A tryptophan at the end of a strand, with its broad aromatic side chain, is the most distinctive residue of this site on a CpXC domain-containing protein from Actinomycetes. Around it lie other strands, acidic loops and a stretch of helix. The binder is a nanobody. Every structure and binding outcome here comes from prediction, and none has been measured.

Target: MTEFGCARCSGEDALTALAFCTTRLNKTHRLVERSHFSISLRRCPECGQSFAAIFTEFVDTSGGEDAQYFDFVPLTTAEVSTLAAQGARIDLAELGALGSVRRRLSSSWPTGGEKEIAWRTDSLSVREGH

Starting nanobody: EVQLVESGGGLVQAGGSLGLSCSASGLRFRSNEMGWYRQAPGKQREFVARIRSPRNIKYADTVKGRFTISRDNAKNTVYLQMNSLKPEDTAVYYCSSENIFGEVYWGQGTLVTVSS

In silico complex, binder last:
């Protein structure tokens, strides 16, 4: 009851799970599609697990090293319905709260920093990129 | 279709210099980390250099001070200037590209032979 996903989309090795999730999940909804910010709902074709896929980019005008963040937040069926109904007016604070109370798949590449791909359980602040 | 195409390999005497380039197409070049790896016969592919920006560059210890990586985002090209070459630098040199999605792309490689 408390676990999300299957061995493919939610396995312990974050790099393997990311490779699967970025190429094999079916995109079911496109909630936000902006130049530096996107949110879509996606579904695993093997087990039916849904995710919010969140991409945020902050342009680095001085150094050319744009910060990029990509997160997959696993969702219950009820949460999918709630977020889909919100559409483009999705509540970013609510989405961040969902990602902060469960294990999420994260690829994080800050300006001046190293790329880190990991399962995370820490706080997620969903911010619109620029 | 992503393509990485290396050029500039060849035969050079020890102590000499050689410049490699790698042209990329089909990807968001500015957003990707570009790199060079090499593989000598019978050995594992090893890291040489990578560049995300002019302020974020890393080199393998074995090439520091002799090799310089650079990129030209307008030309979608990454370069490797190799100076003070040694016979142990002999290898096939591969261009690489990595994005935030965990995707890694490789070129076909270009052979560098350093003779004594």
């Amino acid at each position: 009851m408390t676990e999300f996903g299957c061995a493919r989309c939610s396995g312990e090795d974050a790099l393997t799970a990311l490779a699967f999730c970025t190429t094999r999940l079916n995109k079911t909804h496109r909630l936000v599609e902006r130049s530096h910010f996107s949110i879509s709902l996606r579904r695993c074709p093997e087990c039916g697990q849904s995710f919010a896929a969140i991409f945020t980019e902050f342009v680095d005008t001085s150094g050319g090293e744009d910060a990029q963040y990509f997160d997959f937040v696993p969702l219950t069926t009820a949460e999918v319905s709630t977020l889909a109904a919100q559409g483009a007016r999705i509540d970013l604070a609510e989405l961040g709260a969902l990602g902060s109370v469960r294990r999420r798949l994260s690829s994080s590449w800050p300006t001046g920093g190293e790329k880190e791909i990991a399962w995370r359980t820490d706080s997620l602040s969903v911010r619109e990129g620029h | 279709e992503v393509q990485l195409v290396e050029s500039g390999g060849g035969l050079v005497q020890a102590g000499g210099s050689l410049g490699l380039s790698c042209s990329a197409s089909g990807l968001r070049f500015r957003s990707n980390e570009m790199g060079w790896y090499r593989q000598a016969p019978g050995k594992q592919r090893e890291f040489v250099a990578r560049i995300r920006s002019p302020r974020n560059i890393k080199y393998a210890d074995t090439v520091k001070g002799r090799f310089t990586i650079s990129r030209d985002n307008a030309k979608n090209t990454v370069y490797l200037q190799m100076n003070s070459l040694k016979p142990e630098d002999t290898a096939v040199y591969y261009c690489s590209s990595e994005n935030i999605f965990g995707e890694v792309y490789w070129g076909q490689g270009t052979l560098v032979t350093v003779s004594s």

Numbering runs sequentially along each chain, without an antibody scheme, and the tryptophan is target W109. Each round tests a nanobody mutation against the template, the best design so far.

## Round 1: I100G

Q: In CDR3, I100 rests against target Q68, Y69, S107 and W109, and its backbone hydrogen-bonds to S107. Would I100G be predicted to help or hurt the interaction?

A: Hurt, and badly, so the template stays. No reliable bound arrangement emerges. Glycine probably leaves a gap against the target's strands and loosens the loop.

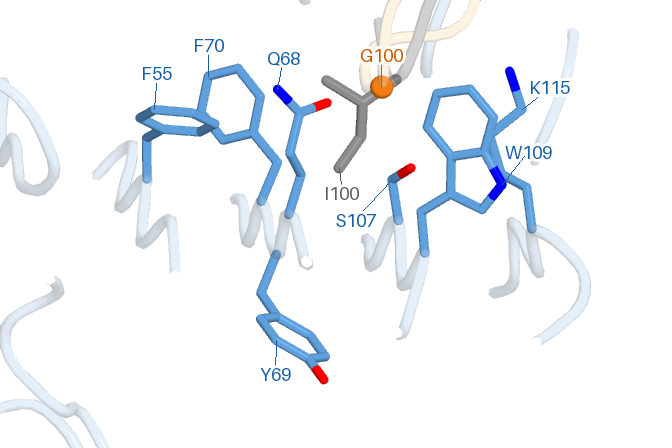
I100G near target Q68, Y69, S107 and W109, with the old side chain gray, the new residue orange and target residues blue. Throughout, dashed lines are the polar contacts of just the one model drawn; the description keeps to bonds found in a majority of the models.

## Round 2: S31I

Q: S31, in CDR1, only grazes target E57, Q68 and W109. True or false: the S31I variant is predicted to bind less tightly than the template.

A: False; modelled binding is roughly equal, and the template stays. I31 lies against target D66 and Q68. Binder R52 gains a hydrogen bond to the target G113 backbone, while binder N56 loses one to target E65. A nonpolar side chain seems to gain little among these polar neighbours.

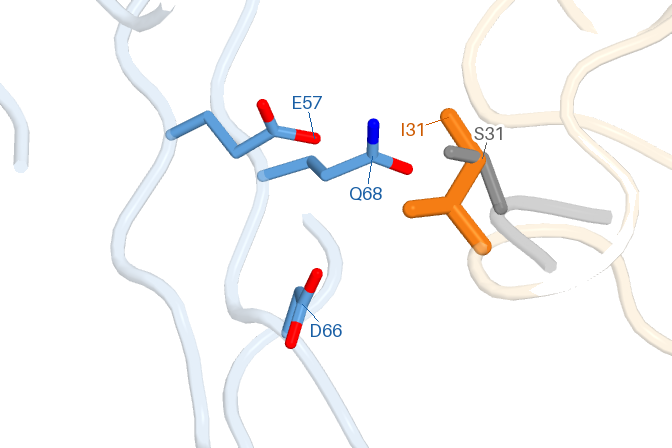
S31I beside target E57, D66 and Q68.

## Round 3: R55K

Q: R55, in CDR2, brushes target G63. Does R55K make the nanobody a weaker predicted binder?

A: No, computed binding is essentially unchanged, and the mutation is not kept. K55 finds no lasting partner, and binder I100 loses touch with target Y69. Exchanging one positive side chain for another at the fringe apparently matters little.

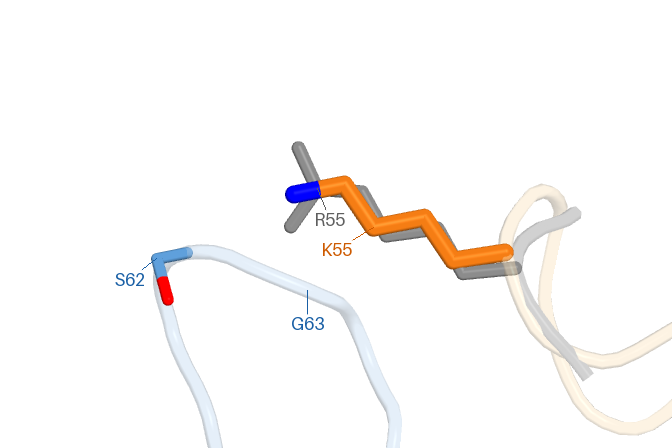
R55K near target S62 and G63.

## Round 4: R52A

Q: R52, in CDR2, lies against target E65 and W109, forms a salt bridge with E65, and hydrogen-bonds to the backbone of target D66, W109 and P110. I only have budget for variants that improve predicted binding. Does R52A qualify?

A: It doesn't; predicted binding drops sharply, and the template stays. The complex cannot be modelled with confidence. Alanine lacks the reach, charge and hydrogen-bond donors that probably let arginine tie these target segments together.

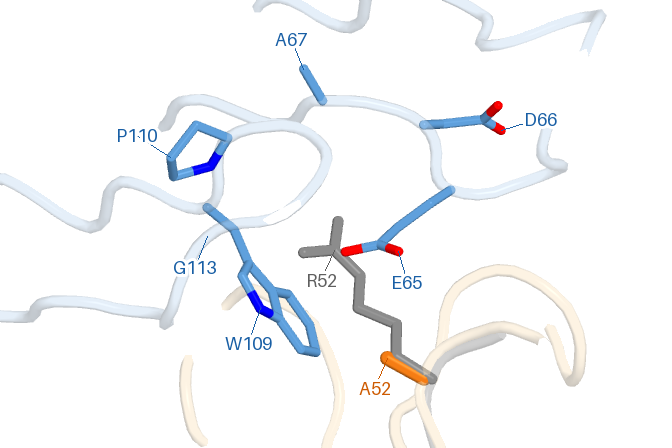
R52A, drawn on the template's pose, with target E65, D66, W109 and P110.

## Round 5: E103L

Q: E103, in CDR3, makes only glancing contact with target T23. Would E103L be expected to help or hurt?

A: Help, by the prediction, and this variant becomes the template. L103 settles against target T22. Binder F101 trades its packing on T22 for a backbone hydrogen bond to it. Binder I100 and F101 both reach target F55, though I100 leaves target Y69. Leucine likely suits the threonine's methyl group better than a charged side chain does.

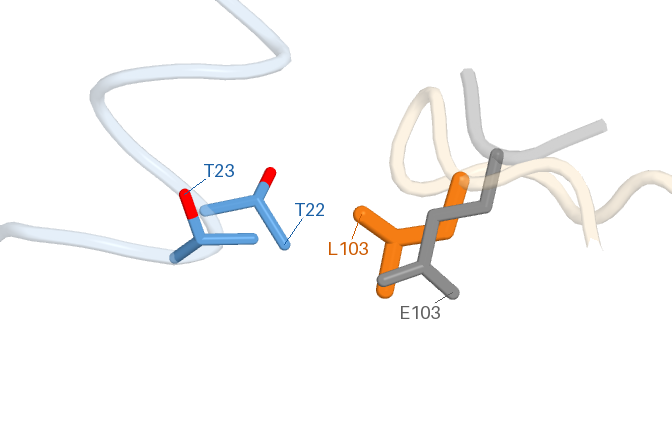
E103L beside target T22 and T23.

## Round 6: N32H

Q: N32, in CDR1, has no consistent contact with the target. True or false: the N32H variant is expected to bind less tightly than the template.

A: False; it is predicted to bind more tightly, and the template now carries E103L+N32H. H32 just skims target W109, and binder R28 gains a salt bridge with target D66. Binder S31 loses a hydrogen bond to target E57, and binder I100 leaves target F55. These mixed changes don't clearly explain the gain.

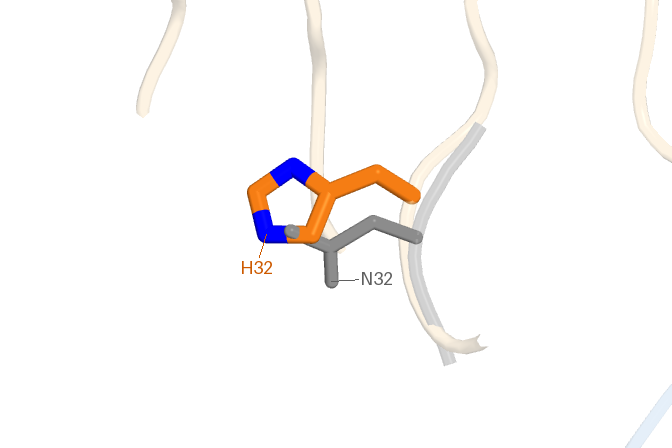
N32H, with no target residue close enough to be drawn.

## Round 7: S31N

Q: In this template, S31 lightly touches target E57, Q68 and W109. Does S31N make the nanobody a weaker predicted binder?

A: No, a stronger one in the model, and the template becomes E103L+N32H+S31N. N31 hydrogen-bonds to target D66 and rests on target Q68. Binder R28 loses its bridge to D66, and binder E33 comes near the like-charged target E114. Isoleucine reached D66 and Q68 too, on an earlier template, so the amide's hydrogen bond is the likely advantage.

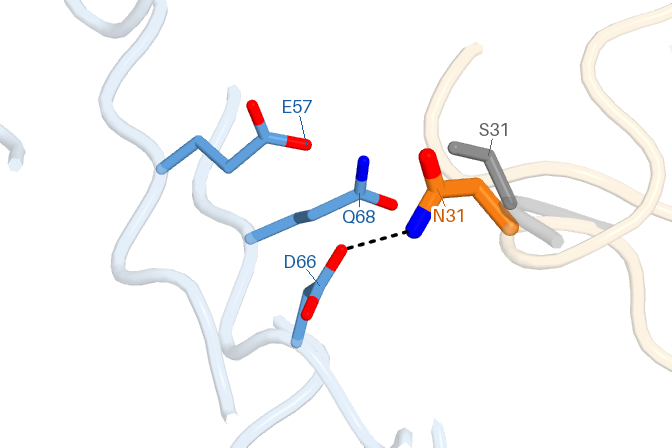
S31N among target E57, D66 and Q68.

## Round 8: R52I

Q: R52 retains its contacts with target E65, D66, W109 and P110, and now also bonds to the target G113 backbone. My budget covers only predicted improvements. Does R52I qualify?

A: It doesn't; computed binding falls steeply, and the template stays. No convincing complex forms. Isoleucine offers more bulk than alanine, but that apparently cannot replace the salt bridge and hydrogen bonds.

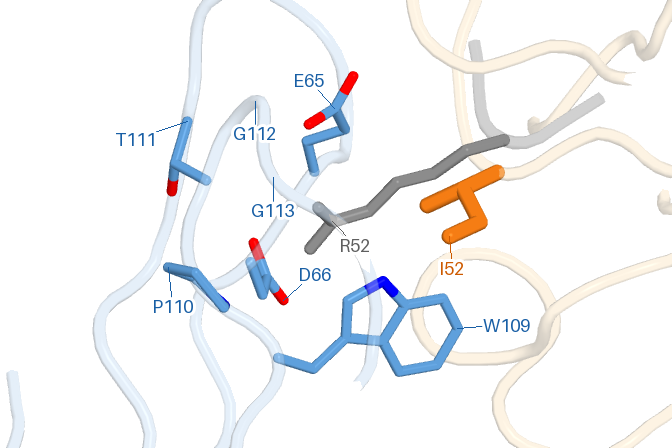
R52I with target E65, D66, W109, P110 and G113.

## Round 9: R30H

Q: R30, in CDR1, forms a salt bridge with target D66. Would R30H help or hurt the modelled interaction?

A: Hurt, in the model, so R30 remains. H30 makes only faint contact with target G64 and D66. Shorter and mostly uncharged, histidine is probably a poor partner for the aspartate. Binder E33 is no longer close to target E114, but that does not make up the loss.

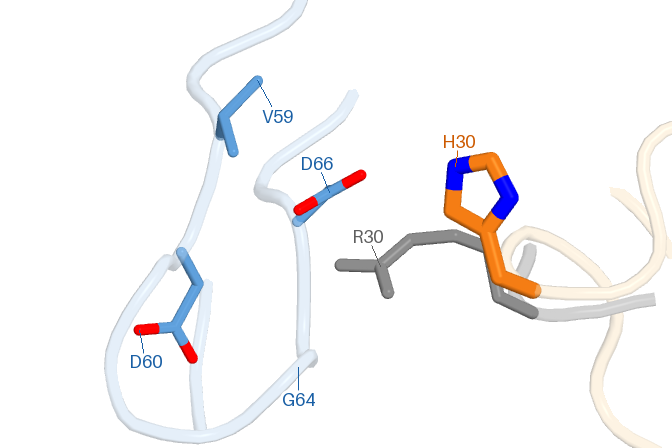
R30H near target G64 and D66.

## Round 10: L103N

Q: L103 sits against target T22. True or false: the L103N variant is predicted to bind less tightly than the template.

A: True, its expected binding is weaker, and leucine stays. N103 holds no stable contact, although binder E98 gains packing against target K115. With both glutamate and asparagine trailing leucine, this position seems to prefer a nonpolar side chain.

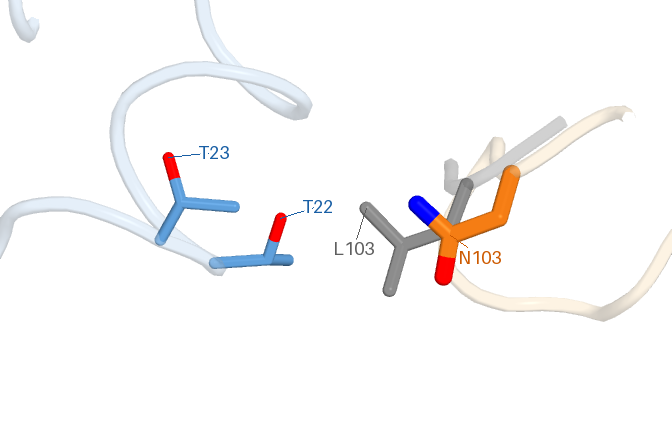
L103N beside target T22 and T23.

## Round 11: G102T

Q: G102, in CDR3, sits just within reach of target L15, L18, A19 and I117. Does G102T make the nanobody a weaker predicted binder?

A: Yes, weaker as modelled, so glycine stays. T102 does press against target L15, L18 and I117, and binder N99 gains a backbone hydrogen bond to target K115. However, binder I100 shifts from target S108 toward Y69 and F70. The loop may need glycine's small size or backbone freedom more than extra contacts.

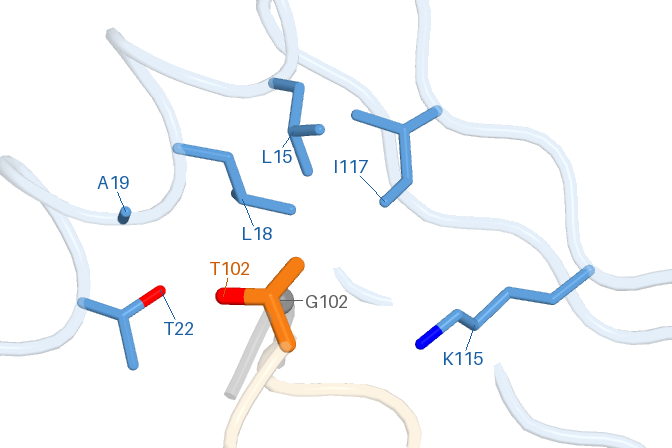
G102T among target L15, L18, A19 and I117.

## Round 12: R50K

Q: R50, in CDR2, forms a salt bridge with target E114. I can only afford variants predicted to bind better. Does R50K qualify?

A: It doesn't; predicted binding is flat, and the template stays. K50 has no regular target partner, but binder K58 takes over the bridge to target E114, and binder E33 is no longer near that glutamate. These changes plausibly offset the loss.

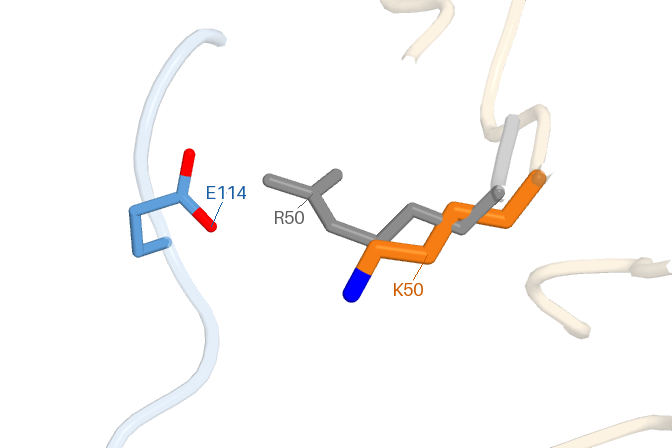
R50K near target E114.

## Round 13: R52M

Q: R52 pairs with target E65, lies on target W109 and bonds to the surrounding backbone. Would R52M be predicted to help or hurt?

A: Hurt, by a wide computed margin, so arginine stays. The prediction finds no dependable binding arrangement. Methionine is long and flexible, but like alanine and isoleucine it lacks the charged, hydrogen-bonding tip that this spot appears to need.

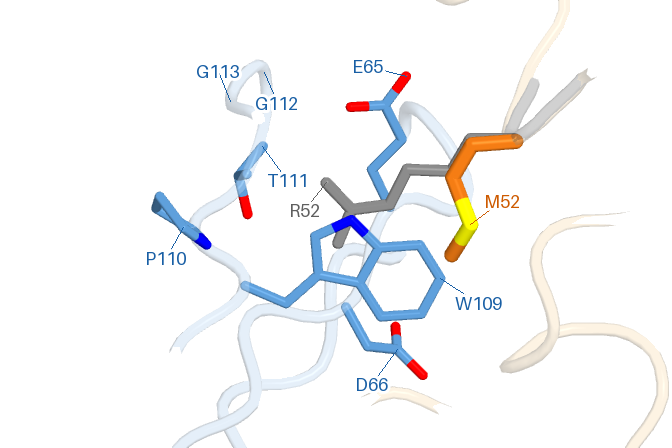
R52M, drawn on the template's pose, with target E65, D66, W109, P110 and G113.

## Round 14: G102I

Q: G102 lies at the edge of target L15, L18, A19 and I117. True or false: the G102I variant is expected to bind less tightly than the template.

A: True, modelled binding weakens, and the template stays. I102 nestles against target L15, L18 and I117, and binder I100 shifts as it did with threonine. Binder F101 and L103 both lose their hold on target T22. Even a well-matched hydrophobic side chain seems to displace the loop.

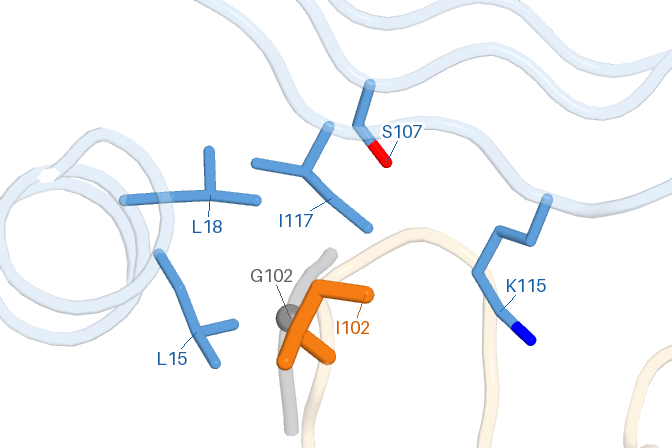
G102I against target L15, L18 and I117.

## Round 15: F101L

Q: F101, in CDR3, rests on target F55 and F70, and its backbone hydrogen-bonds to target T22. Does F101L make the nanobody a weaker predicted binder?

A: Yes, weaker by the prediction, so phenylalanine stays. L101 touches target T22 and F70 but loses F55 and the hydrogen bond, while binder L103 comes off T22. A new backbone bond from binder N99 to target K115 does not compensate. The larger aromatic ring probably spans the two target phenylalanines better.

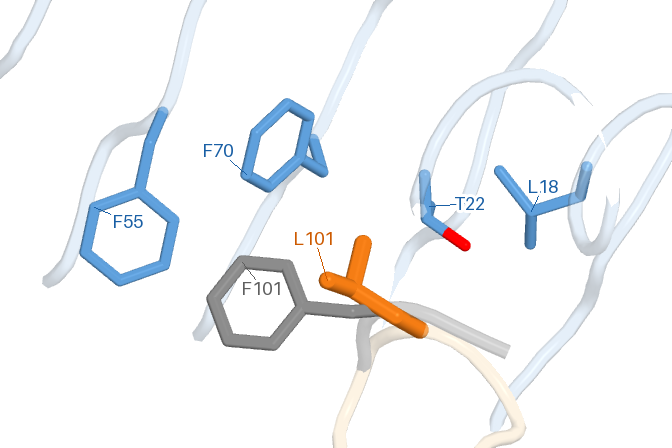
F101L near target T22, F55 and F70.

## What the predictions favor

The best design carries S31N+N32H+E103L. It is predicted to bind far better than the start, with a confidently modelled interface.

Final nanobody: EVQLVESGGGLVQAGGSLGLSCSASGLRFRNHEMGWYRQAPGKQREFVARIRSPRNIKYADTVKGRFTISRDNAKNTVYLQMNSLKPEDTAVYYCSSENIFGLVYWGQGTLVTVSS

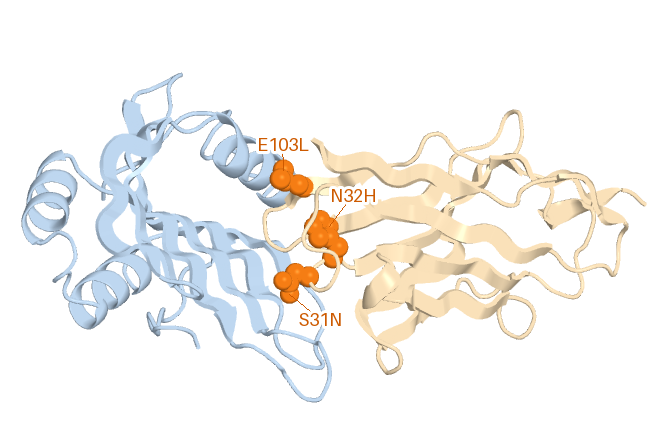
The final complex, with the target pale blue, the binder pale orange and side chains that differ from the start as orange spheres.

The predictions rest most heavily on two binder positions. Arginine at 52 pairs with target E65 and bonds to the backbone around target W109, while isoleucine at 100 covers the neighbouring strands.

Toward the target's acidic loop, they favor arginine at 30 and a hydrogen-bonding asparagine at 31, both facing D66. Histidine is preferred to asparagine at 32, for unclear reasons. In CDR3, they favor an aromatic ring at 101 against target F55 and F70, glycine at 102, and nonpolar leucine at 103 against target T22. Lysine is tolerated at 50 and 55 without predicted benefit.

They argue against nonpolar replacements at 52, stripping the side chain from 100, shrinking 101 and placing polar residues at 103. They also disfavor branched side chains at 102, however inviting the target's hydrophobic patch looks.